# Designing a minibinder for phosphatase NudJ

The target is phosphatase NudJ from Pseudohongiella nitratireducens.

Target sequence: MASNRTWFPHSTVAVIVEHPEDSTLPADDRRFLMVEEMEGDVRVLNQPAGHMEDEETILQAAVREALEETGWEVAPTGLIGIYQLEISKQADPALPTVERKTYIRFAFVAKAVAHHPDMALDEDILRADWFTLKEINSAPHLRSPIVKQAILDYLDGAAYPLSLLRTCKWSQHF

Starting binder: MRRRRRRRVRVTIRPSSEASARDEALRALARYGVTADDVASGRYKLIILWLDGFPPVYVYAFPKP

Computed backbone of the complex, before any changes:
Amino acid sequence: MASNRTWFPHSTVAVIVEHPEDSTLPADDRRFLMVEEMEGDVRVLNQPAGHMEDEETILQAAVREALEETGWEVAPTGLIGIYQLEISKQADPALPTVERKTYIRFAFVAKAVAHHPDMALDEDILRADWFTLKEINSAPHLRSPIVKQAILDYLDGAAYPLSLLRTCKWSQHF
Amino acid sequence: MRRRRRRRVRVTIRPSSEASARDEALRALARYGVTADDVASGRYKLIILWLDGFPPVYVYAFPKP
């Protein structure tokens, strides 16, 4: 068989949601909406985040994931950045084969709009809550280095207009 | 049956108006075993998520704790 397998990165979204009253506090005291989830046997801390699904835009995916993982409806106000994560795993140390994965994360800043505290969250989510930057920095396990980097970029003032993201729907007729 | 194990059902709708969205949501949910009475009685909570640039509109139904 010819090697013409199709490679795709994981196209993912995340939201940085700061508590609405915290923007004048010292950085360590500012709080962010975070999720705790299980990755295998390890509890990890992440932004509300996940894969894009069929029939939605990148921005729509971000709003959907925030609701599904935290019970919060959010309103994105800007793009913080687009982060590429390259993960290398040696699944069997006796073999030279290294498993590689590529994630593209579109990270948005968003405002918390409405909370549904009784919403059933996604199965992998242990809880969603507001964490201080201090708590995030001292967490034993983050989902990836991008979790912390995206918050730092937000705090440094990174925000690009949402108009950067454009969607074209094209129905071809042959 | 798998229906009794559902924590949350999500369906996608394309409503003709905001006023009709709830009725359309209930009809879509019925296919997944969530009845209008389940919602009206408070056994299930209903959330309708309107997204900018819609459709789609996401509808969530889940049992109350």
């Amino acid at each position: 068989m010819a090697s013409n397998r199709t490679w795709f990165p994981h196209s993912t979204v995340a939201v940085i949601v700061e508590h609405p009253e915290d923007s004048t506090l010292p950085a360590d005291d500012r709080r962010f909406l975070m999720v705790e989830e299980m990755e295998g046997d390890v509890r990890v801390l992440n932004q509300p985040a996940g894969h894009m699904e069929d029939e939605e835009t990148i921005l729509q995916a971000a709003v959907r994931e925030a609701l599904e993982e935290t019970g919060w409806e959010v309103a994105p106000t800007g793009l913080i950045g687009i982060y590429q994560l390259e993960i290398s795993k040696q699944a069997d140390p006796a073999l030279p084969t290294v498993e590689r994965k590529t994630y593209i994360r579109f990270a948005f800043v968003a405002k918390a709009v409405a909370h549904h505290p009784d919403m059933a969250l996604d199965e992998d989510i242990l809880r969603a809550d507001w964490f201080t930057l201090k708590e995030i920095n001292s967490a034993p396990h983050l989902r990836s280095p991008i979790v912390k980097q995206a918050i730092l970029d937000y705090l440094d003032g990174a925000a690009y207009p949402l108009s950067l993201l454009r969607t074209c729907k094209w129905s071809q007729h042959f | 049956m798998r229906r009794r194990r559902r924590r949350r059902v999500r369906v996608t709708i394309r409503p003709s108006s905001e006023a009709s969205a709830r009725d359309e949501a209930l009809r879509a949910l019925a296919r997944y075993g969530v009845t209008a009475d389940d919602v009206a009685s408070g056994r299930y909570k209903l959330i309708i998520l309107w997204l900018d640039g819609f459709p789609p509109v996401y509808v969530y139904a889940f049992p109350k704790p």

All structures here are computed, so every effect on binding is a prediction, not a measurement.

## Step 1: D52G and Y60K

Q: The binder's loop residue D52 makes a backbone hydrogen bond to target Q60. Its strand residue Y60 lies against target L67, E68 and M119, hydrogen-bonding to E68. What do glycine and lysine do here?

A: The modelled interface deteriorates sharply, leaving no reliable pose. Lysine may replace the ring poorly, and glycine may loosen the loop.

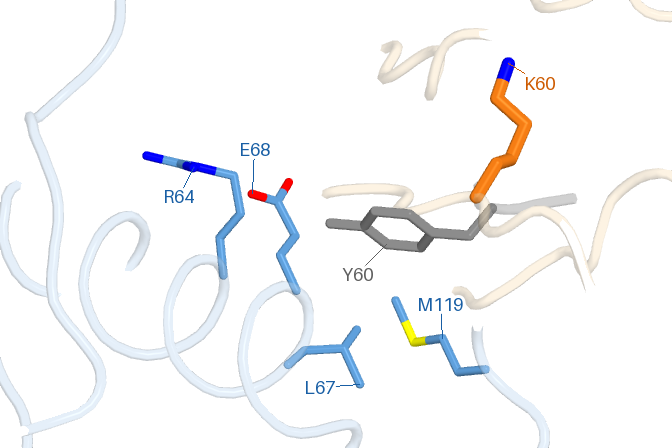
Y60K near target R64, L67, E68 and M119, with the old side chain gray, the new one orange and target residues blue. The close-ups each come from a single predicted structure, whose polar contacts are dashed; the text counts only contacts that most of the models share.

## Step 2: R10E and L51T

Q: Binder R10 forms salt bridges with target E53 and E68, near the positive R64, while binder L51 touches target Q60 and V63. How do a reversed charge and a smaller, polar side chain fare?

A: The pair is predicted to diminish binding, and the pose becomes uncertain. Repulsion between glutamates or lost hydrophobic contact could be responsible.

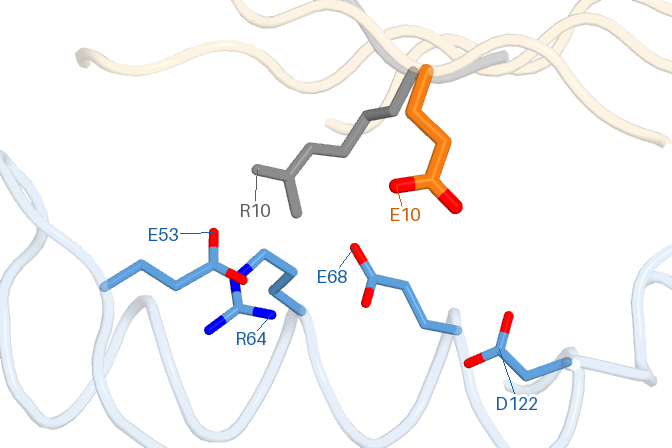
R10E near target E53, R64, E68 and D122.

## Step 3: F62Y

Q: On the binder's third strand, F62 rests against target D118 and M119. Does an added hydroxyl matter?

A: The modelled interface improves, and F62Y is kept. Tyrosine preserves those contacts and also touches and hydrogen-bonds to target H116, probably anchoring the ring more firmly.

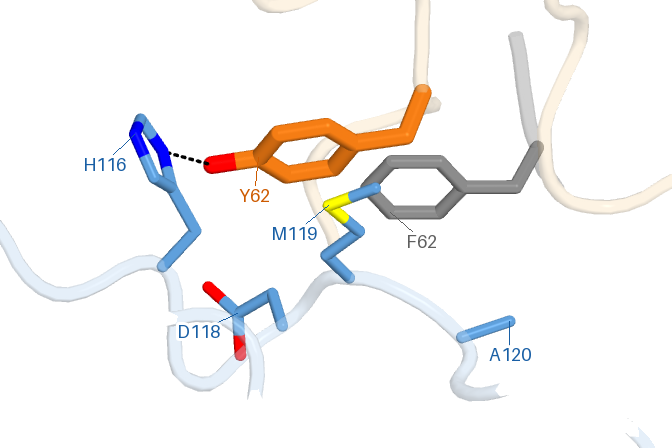
F62Y near target H116, D118, M119 and A120.

## Step 4: R10F and P55D

Q: Binder R10 pairs with target E53 and E68, and the backbone of binder P55 hydrogen-bonds to target K169. What follows from phenylalanine and aspartate?

A: Predicted binding falls steeply, with no dependable pose. Phenylalanine cannot form salt bridges, though losing the loop's rigid proline may also matter.

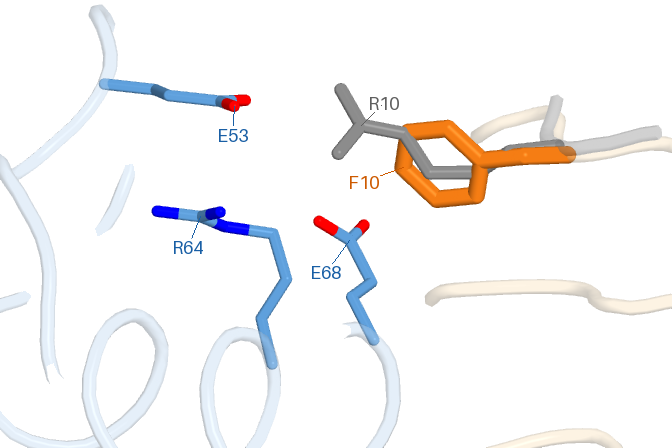
R10F, laid onto the earlier design's pose, near target E53, R64 and E68.

## Step 5: R14F and P56L

Q: Two binder loop residues meet target E55: R14 by a salt bridge, and P56 by direct contact, with a backbone hydrogen bond to target Q60 as well. What if both become greasy?

A: The modelled interface deteriorates greatly. F14 only grazes E55, L56 touches it but loses the Q60 bond, and binder Y62 leaves target H116. Hydrophobic bulk seems a poor trade for these polar links.

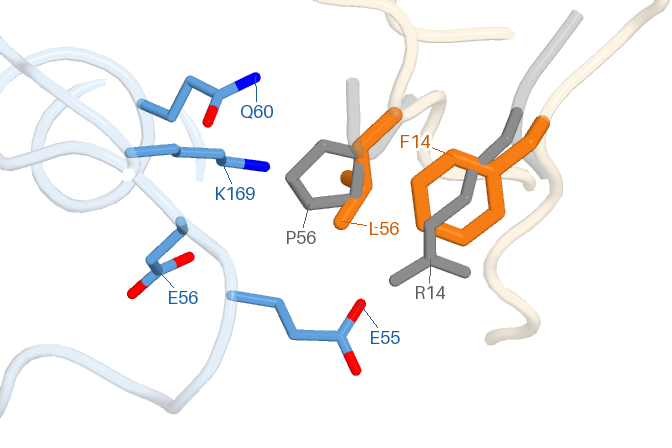
P56L and R14F near target E55, E56, Q60 and K169.

## Step 6: I47V

Q: I47, on the binder's second strand, touches target L67 and H116. What does removing one carbon do?

A: It is predicted to diminish binding. Valine keeps L67 but loses H116, and the binder shifts, drawing its R8 away from target M119 and A120. The longer side chain may help hold this pose.

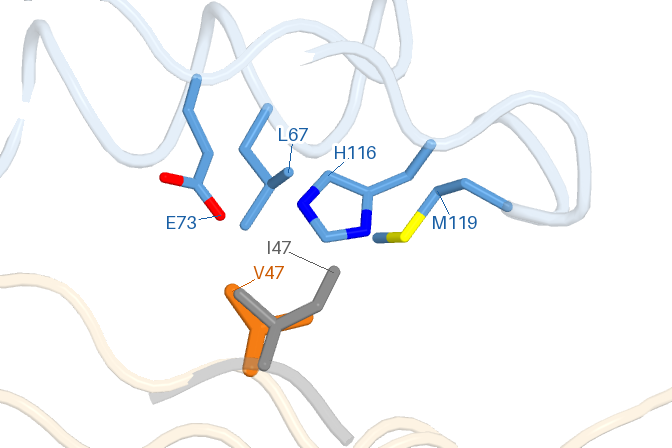
I47V near target L67, E73, H116 and M119.

## Step 7: Y58Q

Q: Y58, on the binder's third strand, hydrogen-bonds to target E56 and leans on R64. Can glutamine stand in?

A: The modelled interface deteriorates. Q58 hydrogen-bonds to target Q60 instead, and the pose shifts. The new bond apparently cannot repay the loss of E56 and R64.

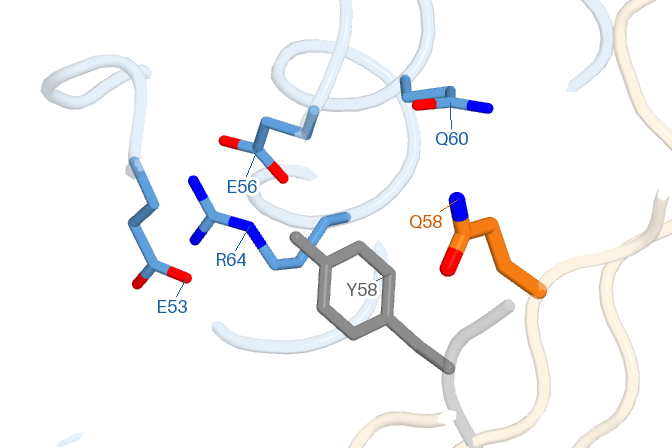
Y58Q near target E53, E56, Q60 and R64.

## Step 8: L49I and Y58W

Q: Binder L49 touches target V63, L67 and E73, while binder Y58 meets E56 and R64. How do a different branch point and a larger ring fit?

A: Together they are predicted to diminish binding severely. I49 loses L67, W58 touches only Q60, and the binder moves. Either change of shape could spoil the fit.

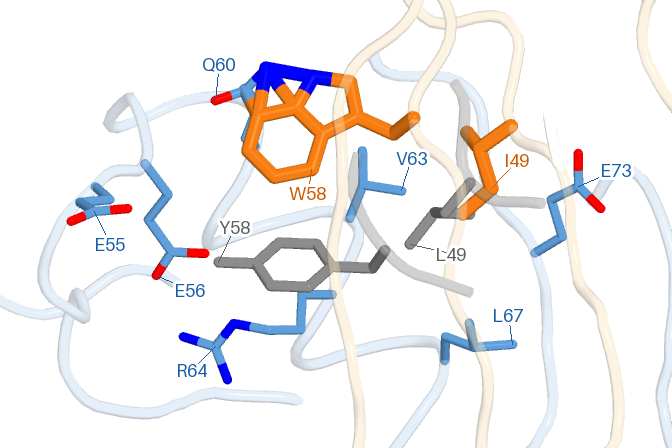
L49I and Y58W near target E55, E56, Q60, V63, R64, L67 and E73.

## Step 9: Y58A

Q: What if binder Y58, with its contacts to target E56 and R64, shrinks to alanine?

A: The modelled interface deteriorates badly, and no trustworthy pose emerges. This position probably needs enough reach to lie along R64 and meet an acidic partner.

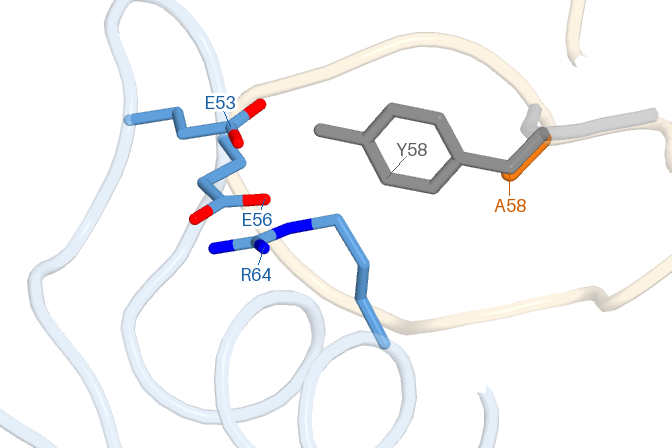
Y58A, laid onto the earlier design's pose, near target E53, E56 and R64.

## Step 10: I47L

Q: Is leucine interchangeable with binder I47, its isomer, against target L67 and H116?

A: The swap is predicted to diminish binding greatly, and the binder finds no settled placement. Strands favor side chains that branch near the backbone, as isoleucine and valine do, which may explain part of the loss.

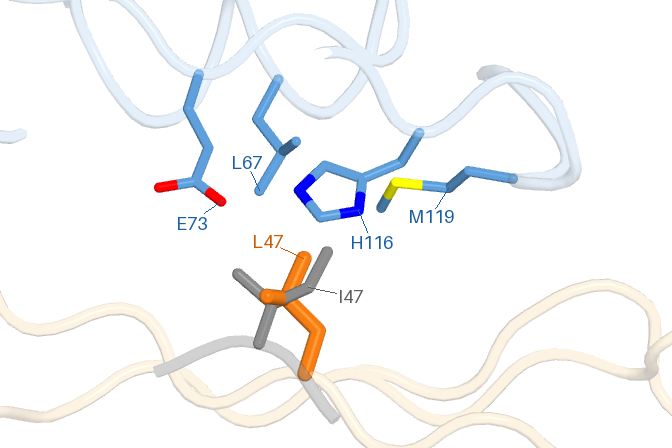
I47L near target L67, E73, H116 and M119.

## Step 11: W50P and P55R

Q: Binder W50, on the second strand, has no lasting target contact, and P55 bonds through its backbone to target K169. What do proline and arginine bring?

A: They are predicted to boost binding, and both join F62Y in the best design so far. P50 touches target Q60, while R55 merely brushes Q60 and K169. Such modest contacts do not readily explain the gain.

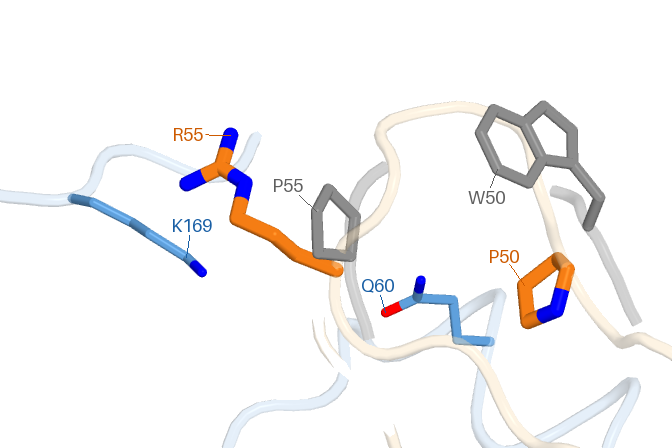
P55R and W50P near target Q60 and K169.

## Step 12: P56Q and P63R

Q: Binder P56 touches target E55 and E56 and makes a backbone hydrogen bond to Q60, while binder P63 grazes target D118. What happens without these prolines?

A: The modelled interface deteriorates markedly. Q56 hardly reaches Q60, R63 finds no steady partner, and binder R14 loses its salt bridge to E55. Either proline may have been holding the backbone in shape.

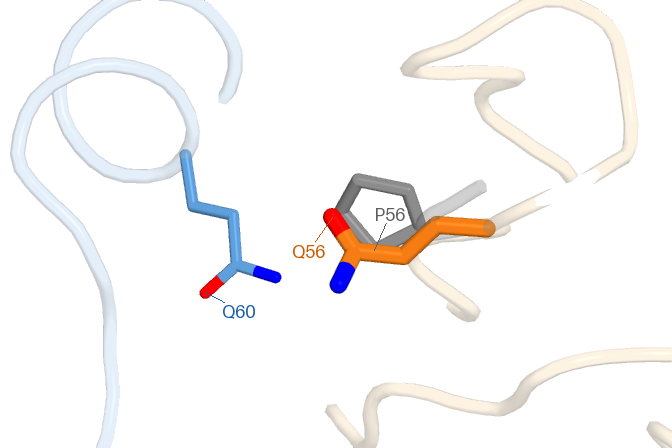
P56Q near target Q60, with the old binder laid onto the new pose.

## Step 13: I47V and R55E

Q: Binder I47 touches target L67 and H116, and R55 lightly meets Q60 and K169. How does valine fare alongside a charge reversal?

A: This combination is predicted to diminish binding sharply. V47 again loses H116, E55 of the binder has no steady contact, and the pose shifts. Added negative charge may be unwelcome on this largely acidic surface.

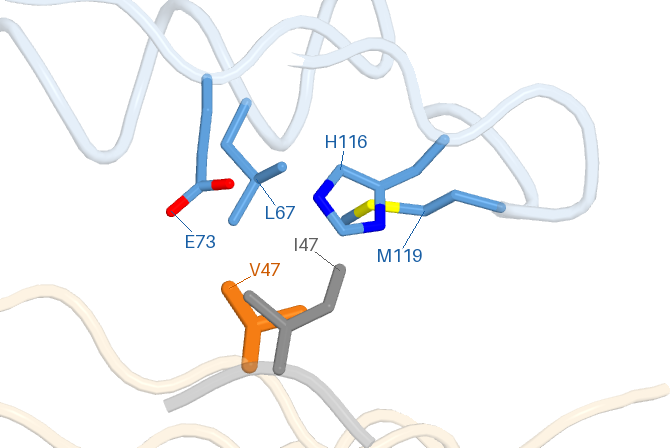
I47V near target L67, E73, H116 and M119.

## Step 14: I47V and Y58R

Q: Binder I47 meets target L67 and H116, while Y58 meets E56 and R64. What if valine is paired with arginine?

A: The modelled interface improves, and both mutations are carried forward. V47 only skims L67, E73 and H116. R58 lies along target R64 despite their like charges and forms salt bridges with E53 and E68, while binder R10 trades E53 for D122. Since I47V alone hurt earlier, the new bridges are a plausible cause, but Y58R is never tested alone.

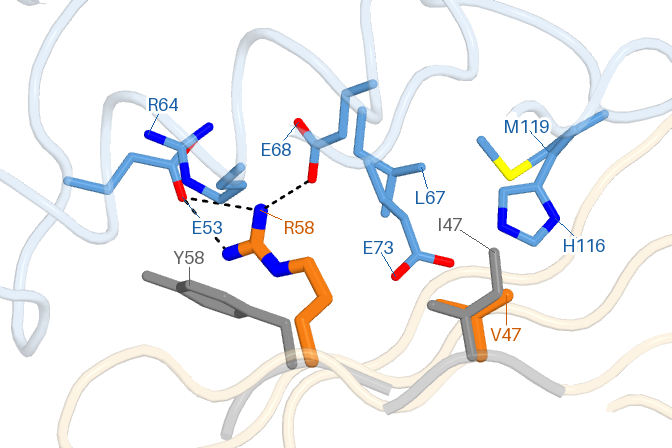
Y58R and I47V near target E53, R64, L67, E68, E73, H116 and M119.

## Step 15: P50L and Y62I

Q: Binder P50 now just brushes target Q60, and Y62 touches H116, D118 and M119, hydrogen-bonding to H116. Can leucine and isoleucine serve?

A: Predicted binding drops heavily. L50 makes no steady contact, I62 keeps D118 and M119 but loses H116, and the binder shifts. This fits the value of the hydroxyl in step 3, though P50L may contribute.

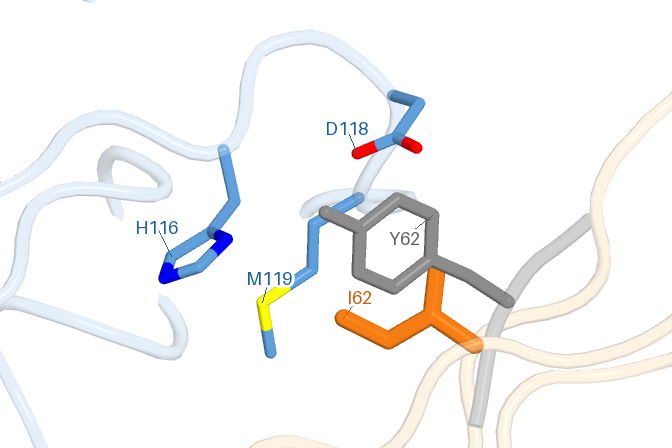
Y62I near target H116, D118 and M119.

## Step 16: Y60R

Q: Binder Y60 covers target L67, E68 and M119 and hydrogen-bonds to E68. Arginine could pair with that glutamate, so how does it fare?

A: The modelled interface deteriorates drastically, with no credible pose. As with lysine in step 1, charge probably cannot replace a ring against leucine and methionine.

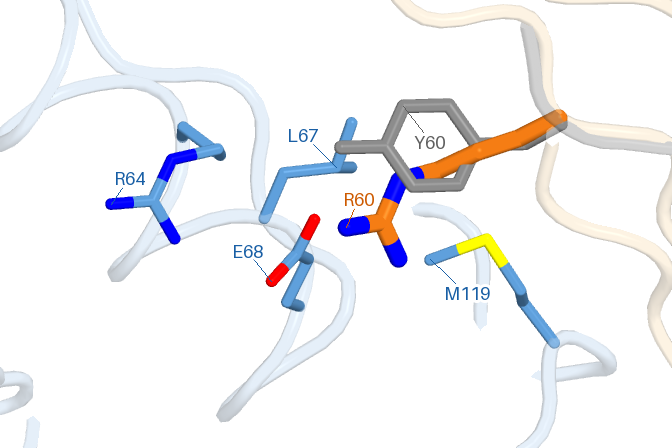
Y60R, laid onto the earlier design's pose, near target R64, L67, E68 and M119.

## Step 17: P65I

Q: The binder's C-terminal P65 rests on target D118. What does isoleucine change?

A: It is predicted to diminish binding. I65 keeps the contact and adds a backbone hydrogen bond to D118, but binder R10 loses its salt bridge to target D122. That distant loss may outweigh the local gain.

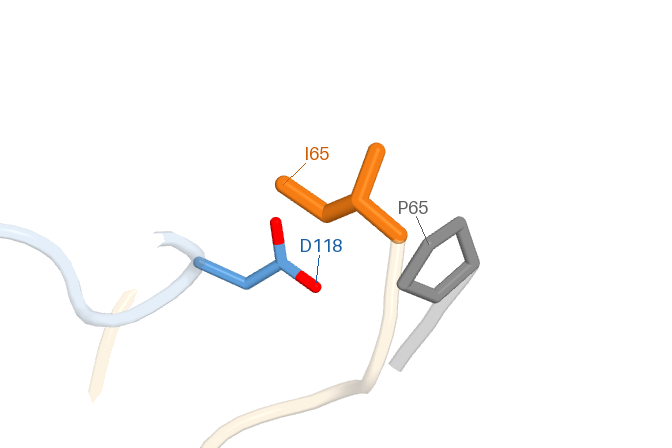
P65I near target D118.

## What this target wants

The best design comes from step 14 and carries I47V, W50P, P55R, Y58R and F62Y. Its modelled interface is confident and far better than the starting one.

Final binder: MRRRRRRRVRVTIRPSSEASARDEALRALARYGVTADDVASGRYKLVILPLDGFRPVRVYAYPKP

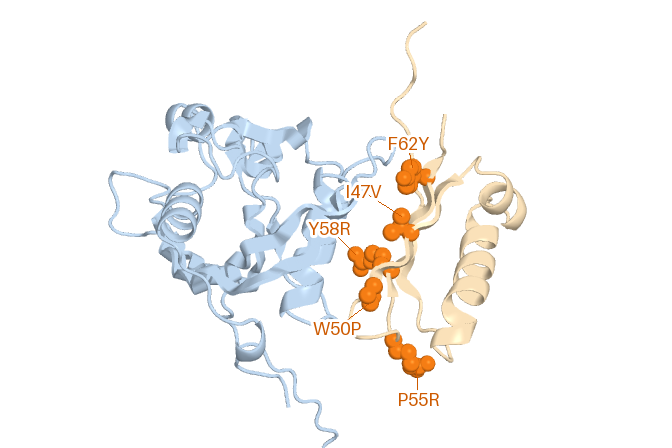
The whole final complex, with the target pale blue, the binder pale orange and side chains that differ from the start as orange spheres.

The predictions favor positive side chains facing the target's acids. Binder R8 pairs with D122, R10 with E68 and D122, R14 with E55, R58 with E53 and E68, and K64 with D118.

They also favor tyrosine at binder position 60, covering target L67 and M119 and bonding to E68, and at 62, reaching H116. Binder L49 and L51 supply hydrophobic contact around target V63 and R64. Position 47 suits isoleucine, or valine when accompanied by R58, and the prolines at 50, 56, 63 and 65 are best retained.

The computed outcomes argue against a positive charge at binder position 60, leucine at 47, and alanine or glutamine at 58. Removing the arginines at 10 or 14, or adding an acid at 55, also looks unfavorable, although those mutations appear only in pairs.